# Mutating a minibinder against a Pseudomonas VapC toxin

The target was a VapC family toxin from a Pseudomonas type II toxin-antitoxin system.

Target sequence: MKYLLDTHLLAWAMIDSPKLSNRARAIIMEPSNTLYFSVVSLWELAIKGRVDQVGISAAELREELLAAGYEELPIIAAHTLGVATLPPIHRDPFDRLLIATAASYMGGMTLLTHDATVAQYASTIVHV

Starting binder sequence: SKEVAKKVIKEIIDLIKKRGLKDVLKEFRKYEKEYKKTGSKEDLLDLLKQARQDIVDAINELGKNESPEAVNFKKREVAAAYAEMKKEIREN

Here is the predicted structure of the unmutated complex.
Amino acid sequence: MKYLLDTHLLAWAMIDSPKLSNRARAIIMEPSNTLYFSVVSLWELAIKGRVDQVGISAAELREELLAAGYEELPIIAAHTLGVATLPPIHRDPFDRLLIATAASYMGGMTLLTHDATVAQYASTIVHV
Amino acid sequence: SKEVAKKVIKEIIDLIKKRGLKDVLKEFRKYEKEYKKTGSKEDLLDLLKQARQDIVDAINELGKNESPEAVNFKKREVAAAYAEMKKEIREN
């Protein structure tokens, strides 16, 4: 399975946070899974300075994710244009872009999220 | 304490070559415990980061004939151990 992780899950995994659920840990540690991060999460961290009191810099997060064997996804026009089709369930522009990003992959990509509101967008989004 | 740290890094590299990653992670945790008794937290965190980088480099070198998925999973195992050890050092 191909999983795109939201920004909170990425940060929590890199610091071994107790907020990272057992289900999320099992998905991250499944050998057959391919894990992705979007540069959107690096941008979110760069703008906000932190994610849920995790004080890791965007540069450090990227370094740790690449060293951990996560695949990096760029932002492309298809991702940004896809945001316009999302109903107004969730307001956070970074999460909306992650939703549109995962939905754009014809070969299948599952968005993994800590946020139950984000999971409302599609049955293919996995809340952990 | 520098001499102890250099010895640990060398032992980790030798273990990767001889015994594989699972044994390396066991030794990594064992030596982290020993260095916690003798060095500053900052020095230990720097040494752990260097050791993590050396392990990842070795995984890439040894994995030239492996699938990308297998290599990336090994890196996830190292990252999980590294994150846990950093958390333990910072919290204690």
């Amino acid at each position: 399975m191909k999983y795109l992780l939201d920004t909170h899950l990425l940060a929590w995994a890199m610091i071994d946070s107790p907020k990272l659920s057992n289900r999320a840990r099992a998905i991250i540690m499944e050998p057959s899974n391919t894990l992705y991060f979007s540069v959107v999460s690096l941008w979110e961290l760069a703008i906000k300075g932190r994610v849920d009191q995790v004080g890791i810099s965007a540069a450090e997060l990227r370094e740790e994710l690449l060293a951990a064997g996560y695949e990096e996804l760029p932002i492309i026009a298809a991702h940004t244009l896809g945001v316009a089709t999302l109903p107004p369930i969730h307001r956070d522009p970074f999460d909306r872009l992650l939703i549109a990003t995962a939905a754009s992959y014809m070969g299948g990509m599952t968005l993994l999220t800590h946020d139950a509101t984000v999971a409302q967008y599609a049955s293919t989004i996995v809340h952990v | 304490s520098k001499e102890v740290a250099k010895k640990v890094i060398k032992e980790i590299i030798d273990l990767i070559k001889k015994r594989g990653l699972k044994d390396v992670l066991k030794e990594f945790r064992k030596y982290e415990k020993e260095y916690k008794k003798t060095g500053s937290k900052e020095d230990l965190l720097d040494l752990l980061k260097q050791a993590r980088q050396d392990i990842v480099d070795a995984i890439n070198e040894l994995g030239k004939n492996e699938s990308p998925e297998a290599v990336n999973f090994k890196k996830r195992e190292v990252a999980a151990a590294y994150a846990e050890m950093k958390k333990e050092i910072r919290e204690n």

All structures and outcomes described here came from computational prediction, and none was measured.

## Trial 1: Q53L, F73Y, K75L, A83V

For the binder variant carrying Q53L, F73Y, K75L and A83V, binding to the target probably deteriorated. In the fourth helix, F73 had rested against target M29, E30 and P31, whereas the more polar tyrosine met P31 and S32. L75 exchanged target A68 for A67, V83 lost target I15, and position 53 made no lasting contact either way. The binder shifted, breaking the salt bridge from its K49 to target E63. No single mutation could be blamed, and the starting design remained the parent sequence.

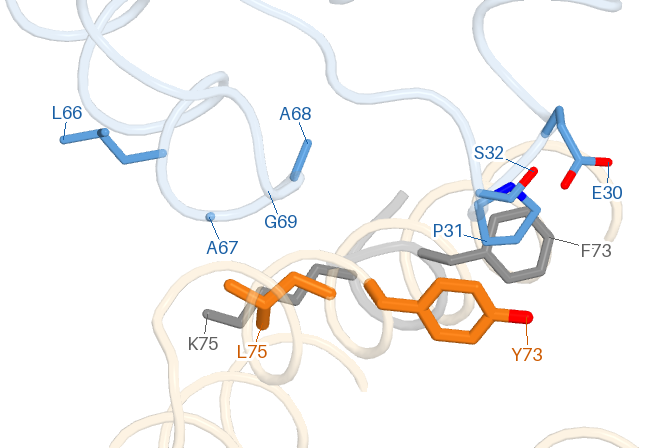
Binder mutations K75L and F73Y near target E30 to S32 and L66 to G69, with old side chains in gray, new ones in orange and target residues in blue. Each close-up shows one of several predicted models, with close polar atoms joined by dashes; the discussion ignores those that don't recur across predictions.

## Trial 2: F73H, K75P, E84I, K87R

With the parent sequence as the baseline, F73H, K75P, E84I and K87R sharply lowered predicted affinity. The binder could not be placed reliably, so no new contacts could be read. All four sites lay in the fourth helix, where K75 had leaned on target A68 and G69. Proline lacks the backbone NH needed for helical hydrogen bonding, which made K75P a plausible but unproven cause.

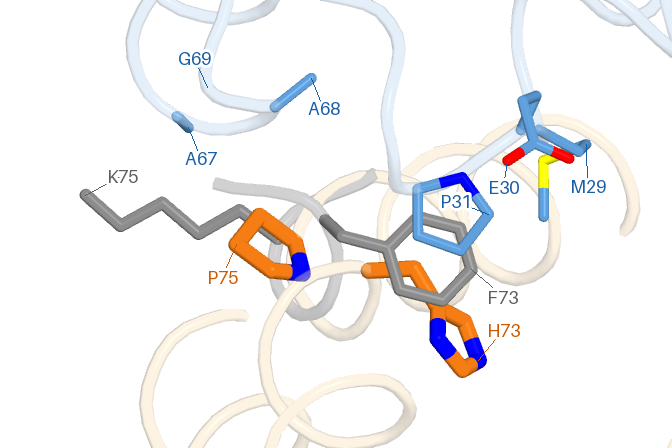
F73H and K75P beside target M29 to P31 and A67 to G69.

## Trial 3: R52G, Q53I, F73Y, E84V

The next variant combined R52G, Q53I, F73Y and E84V, and the predicted call was much weaker binding. No dependable binding geometry emerged. In the parent, R52 of the third helix had formed a salt bridge with target E64 and touched A67. Glycine removed that side chain and may also have loosened the helix, although the other mutations could have contributed.

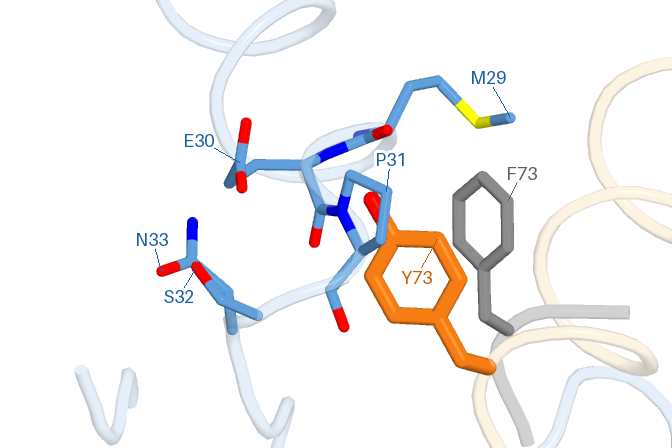
F73Y, with the variant overlaid on the parent's pose, beside target M29 to N33.

## Trial 4: K49E, K75M, R76I, E84A

On a quick pass, K49E, K75M, R76I and E84A seemed to hurt predicted binding badly. The binder's position was left uncertain. R76 had hydrogen-bonded to the backbone of target I28, E30 and N33 while lying against I28 and L35. Arginine can donate to several backbone carbonyls at once, which an isoleucine side chain cannot do. K49E also put a negative charge where lysine had paired with target E63. Either change might have been costly.

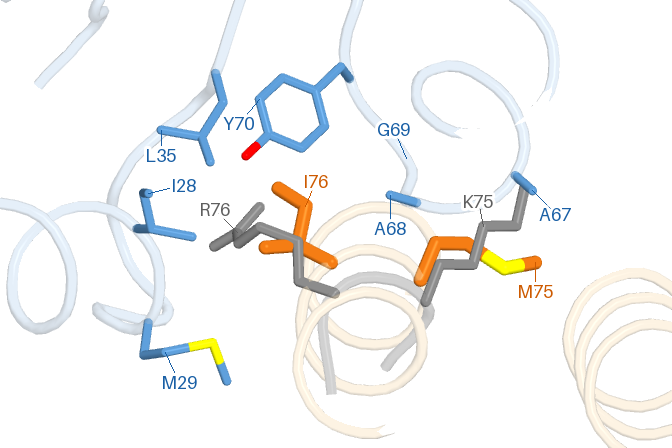
R76I and K75M, with the variant overlaid on the parent's pose, near target I28, M29, L35 and A67 to Y70.

## Trial 5: K87R

The summary for K87R was a predicted improvement. Near the end of the fourth helix, lysine had touched target D16 and hydrogen-bonded to its backbone. Arginine stayed against this loop residue and formed a salt bridge with it, while binder K75 gained contact with target A67. The broad guanidinium group probably suited the aspartate's carboxylate better. This mutation had also been present in trial 2, where its companions evidently masked any benefit. The variant became the parent sequence.

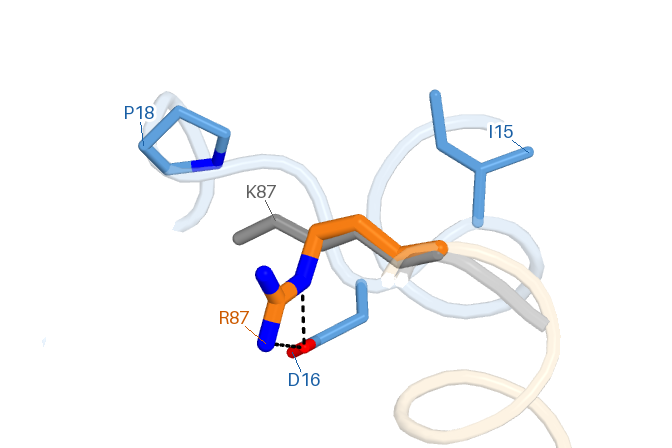
K87R beside target I15, D16 and P18.

## Trial 6: E69R, F73H, Y82V, A83K

Against the parent sequence, the variant with E69R, F73H, Y82V and A83K likely lost on binding by a wide margin. R69 and K83 made new hydrogen bonds to the backbone of target S32 and A13, respectively. However, H73 retained only P31 of phenylalanine's target partners, and V82 lost tyrosine's faint contact with target E64. Binder K86 also lost its salt bridge to E64, and R87 no longer nestled against target D16. The new hydrogen bonds apparently could not make up for these losses.

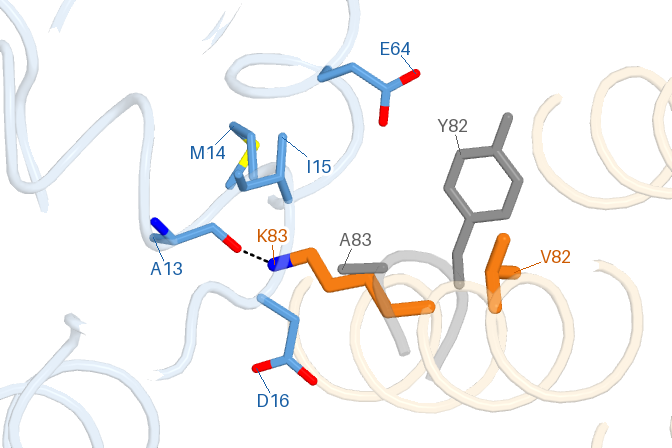
A83K and Y82V near target A13 to D16 and E64.

## Trial 7: K49S, R76E, E84K, R87Y

For the K49S, R76E, E84K and R87Y variant, binding probably deteriorated severely. The prediction gave no trustworthy placement. Serine and tyrosine removed the positive charges that had paired with target E63 and D16. At position 76, glutamate was poorly equipped to replace arginine as a hydrogen bond donor to the target backbone. Several polar anchors were changed together, so their individual importance remained unresolved.

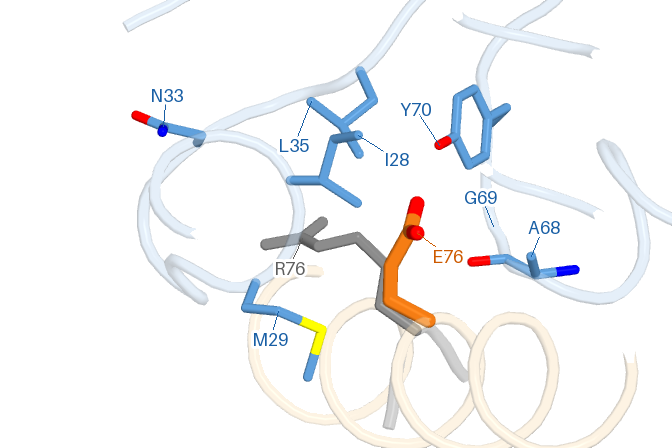
R76E near target I28, M29, N33, L35 and A68 to Y70.

## Trial 8: R87Q

Measured against the parent sequence's prediction, R87Q lowered the expected affinity for the target. The salt bridge to target D16 disappeared, and glutamine only grazed target I15 and D16. Glutamine is polar, but it is shorter than arginine and uncharged. Together with trial 5, this single mutation suggested that the site favored reach and positive charge. The parent kept R87.

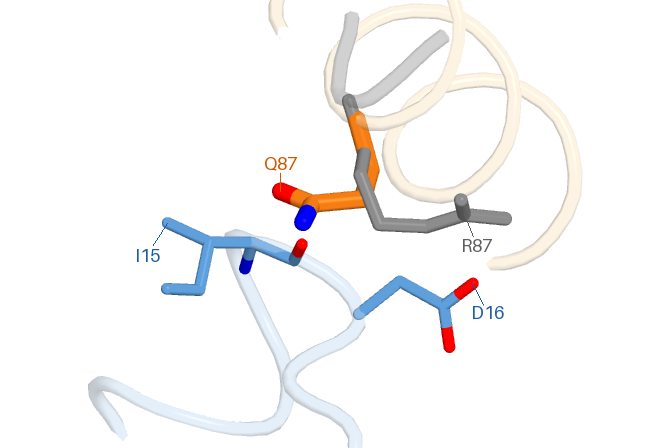
R87Q beside target I15 and D16.

## Trial 9: L62K, N65G, A79G, E84K

For L62K, N65G, A79G and E84K together, the predicted call was enhanced binding. Position 62 in the third helix and position 65 in the following loop made no lasting target contact before or after. G79 had less contact with target A68 than alanine had, and K84, like glutamate, only brushed target D16.

The gains appeared elsewhere. Binder R52 formed a salt bridge with target E63, Y82 settled against target E64, and A83 reached target M14, although N72 lost a hydrogen bond to the backbone of target G69. A smaller residue at 79 may have let the helix settle, and the added positive charge may have suited this acidic surface. Neither idea was tested alone. All four mutations entered the parent sequence.

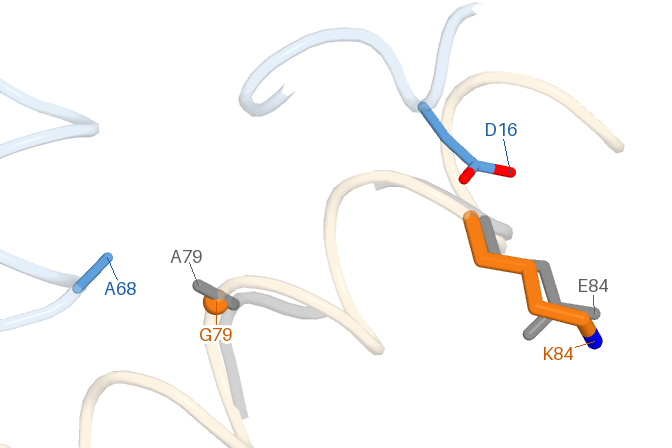
A79G and E84K near target A68 and D16.

## Trial 10: R52I

At first pass, R52I seemed neutral for predicted binding. Arginine had formed a salt bridge with target E63 and touched A67, while isoleucine made no persistent target contact. The contacts alone did not explain why this cost so little, though binder K49 also paired with E63 in the parent and may have sufficed. A visible salt bridge was therefore not necessarily an essential one. The mutation was not carried forward.

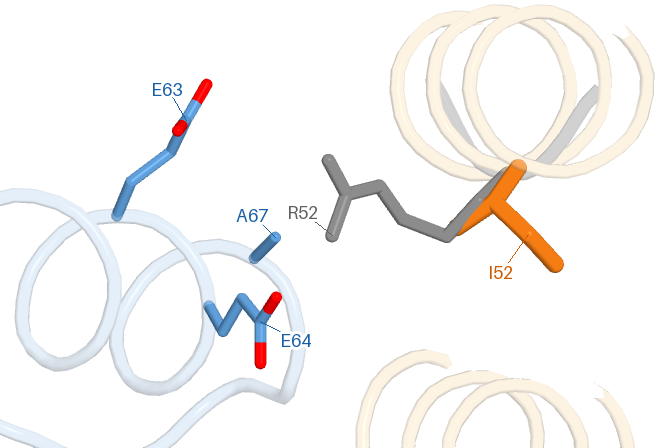
R52I near target E63, E64 and A67.

## Trial 11: V24F, S40N, K49Y, A83F

The summary for V24F, S40N, K49Y and A83F was a predicted setback. Positions 24 and 40 stayed out of regular contact with the target, and Y49 replaced the salt bridge to target E63 with a hydrogen bond. Where A83 had touched target M14 and D16, phenylalanine spread across A13, M14, E64 and A68. Meanwhile, binder Y82 lost target E64, and K86 lost its hydrogen bond to the backbone of target M14. The large ring may have made its contacts at its neighbors' expense.

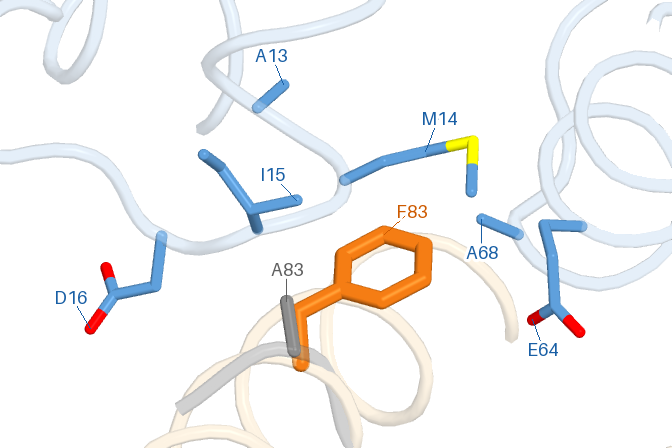
A83F among target A13 to D16, E64 and A68.

## Trial 12: K49R, E69D, A83M, R87A

Against the parent sequence, K49R, E69D, A83M and R87A likely lost heavily on binding. R49 preserved the salt bridge to target E63, and D69 traded contact with target S32 for a hydrogen bond to T34. M83 touched target M14 and E64 but left D16. A87 gave up both the salt bridge and the backbone hydrogen bond to target D16. Given trial 8, losing this arginine probably explained part of the decline.

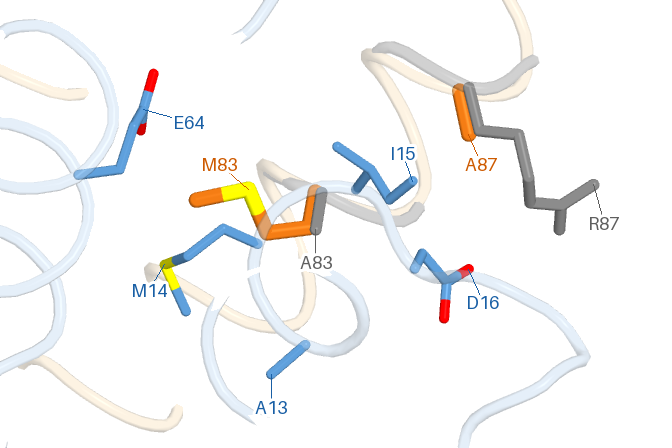
A83M and R87A near target A13 to D16 and E64.

## Trial 13: F73I, K75A, K84M, R87E

For the variant with F73I, K75A, K84M and R87E, binding probably deteriorated greatly. No reliable complex was obtained. R87E put a negative charge at the position that had paired with target D16, so repulsion was a reasonable suspect. F73I also removed the flat ring that had covered target M29 to P31, while K75A and K84M removed further positive charge.

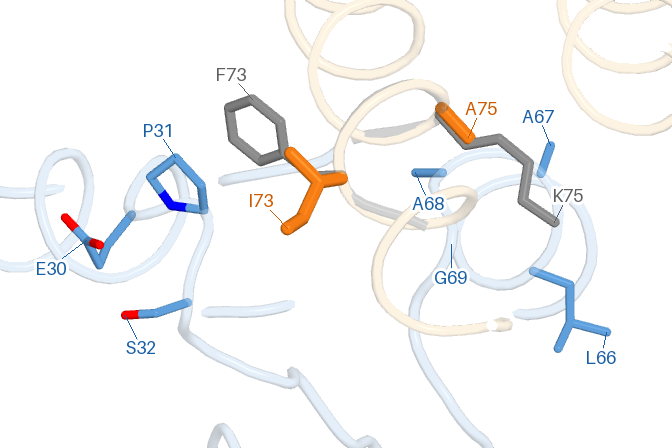
K75A and F73I, with the variant overlaid on the parent's pose, near target E30 to S32 and L66 to G69.

## Trial 14: E69A, F73L, R76M, A80G

With the parent sequence as the baseline, E69A, F73L, R76M and A80G lowered predicted affinity by a large amount. The model could not settle on where the binder sat. All four positions had faced the target stretch from I28 to L35. Methionine could mimic the hydrocarbon stem of R76 but not its hydrogen-bonding tip, and leucine lacked the ring of F73. The result fitted a need for those groups without isolating either.

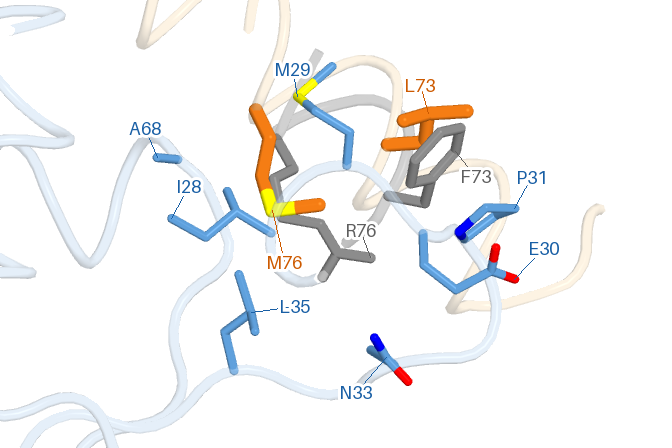
R76M and F73L near target I28 to P31, N33, L35 and A68.

## Trial 15: K49R, E69Q, K75A, K84R

For K49R, E69Q, K75A and K84R, the predicted call was essentially unchanged binding. R49 maintained the salt bridge to target E63, and R84 still only skimmed target D16. Q69 stayed against target S32 and added a hydrogen bond to its backbone, while A75 kept target A68 but lost G69. These positions appeared tolerant of such changes, although small gains and losses could have cancelled. The parent sequence was retained.

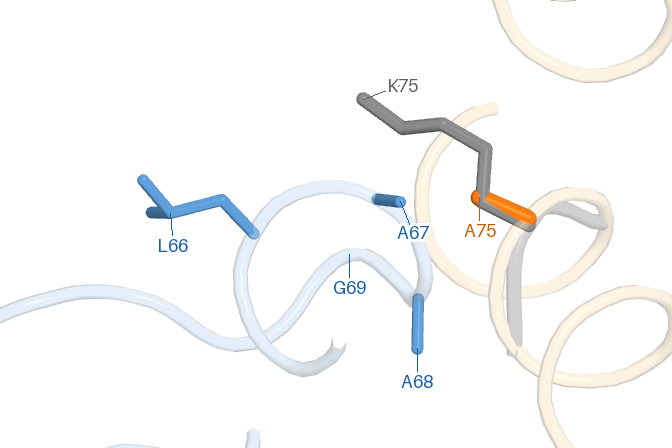
K75A beside target L66 to G69.

## Trial 16: A83L

A quick look at A83L suggested serious harm to predicted binding. Alanine had fitted against target M14 and D16, yet the larger leucine made only glancing contact with A13, M14 and D16. Binder F73 lost target M29, Y82 lost target E64, and R87 came close to the like-charged target R25. Because this mutation stood alone, the damage could be assigned to position 83. The extra bulk probably disturbed how the whole helix sat, consistent with the poorer variants containing valine, lysine, phenylalanine or methionine there.

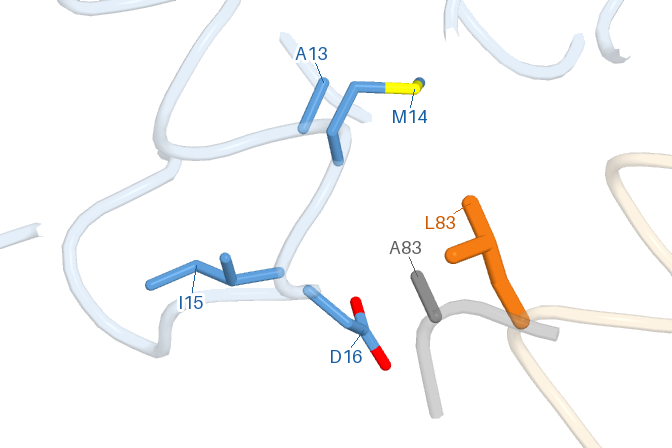
A83L beside target A13 to D16.

## What the predictions favored for this target

The best design came from trial 9 and carried L62K, N65G, A79G, E84K and K87R. Its predicted binding was far better than that of the starting design, and its interface was modelled with confidence.

Final binder sequence: SKEVAKKVIKEIIDLIKKRGLKDVLKEFRKYEKEYKKTGSKEDLLDLLKQARQDIVDAINEKGKGESPEAVNFKKREVGAAYAKMKREIREN

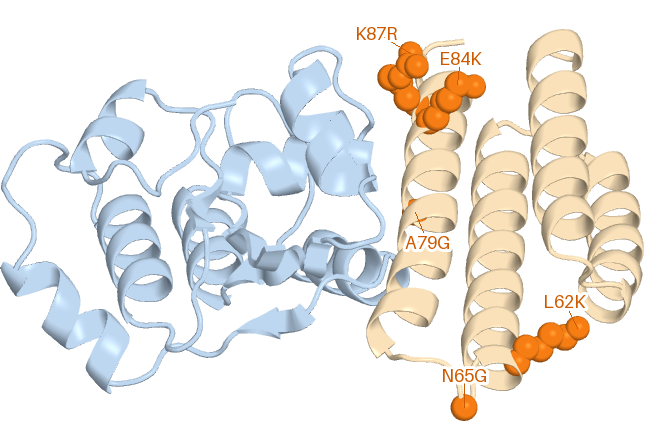
The whole final complex, with the target in pale blue, the binder in pale orange and side chains that differ from the start as orange spheres.

The binder's fourth helix carried most of the interface. Single mutations gave the clearest guidance: the predictions favored arginine at 87, paired with target D16, and a small alanine at 83, against target M14 and D16. They also appeared to favor arginine at 76, bonding to the backbone of target I28, E30 and N33, and phenylalanine at 73, covering target M29 to P31. Every variant that replaced either fared worse, but always with other mutations present.

Positive side chains complemented the target's acidic helix, with binder K49 and R52 meeting E63, K86 meeting E64, and R90 meeting E60. Of these, R52 was dispensable in the predictions, and position 49 appeared to accept lysine or arginine. Binder positions 69, 75 and 84 allowed some variation.

The predictions argued against bulk at 83 and loss of the charge at 87. More tentatively, they disfavored proline within the fourth helix, acidic residues facing target D16 or E63, and removal of the hydrogen-bonding group at 76.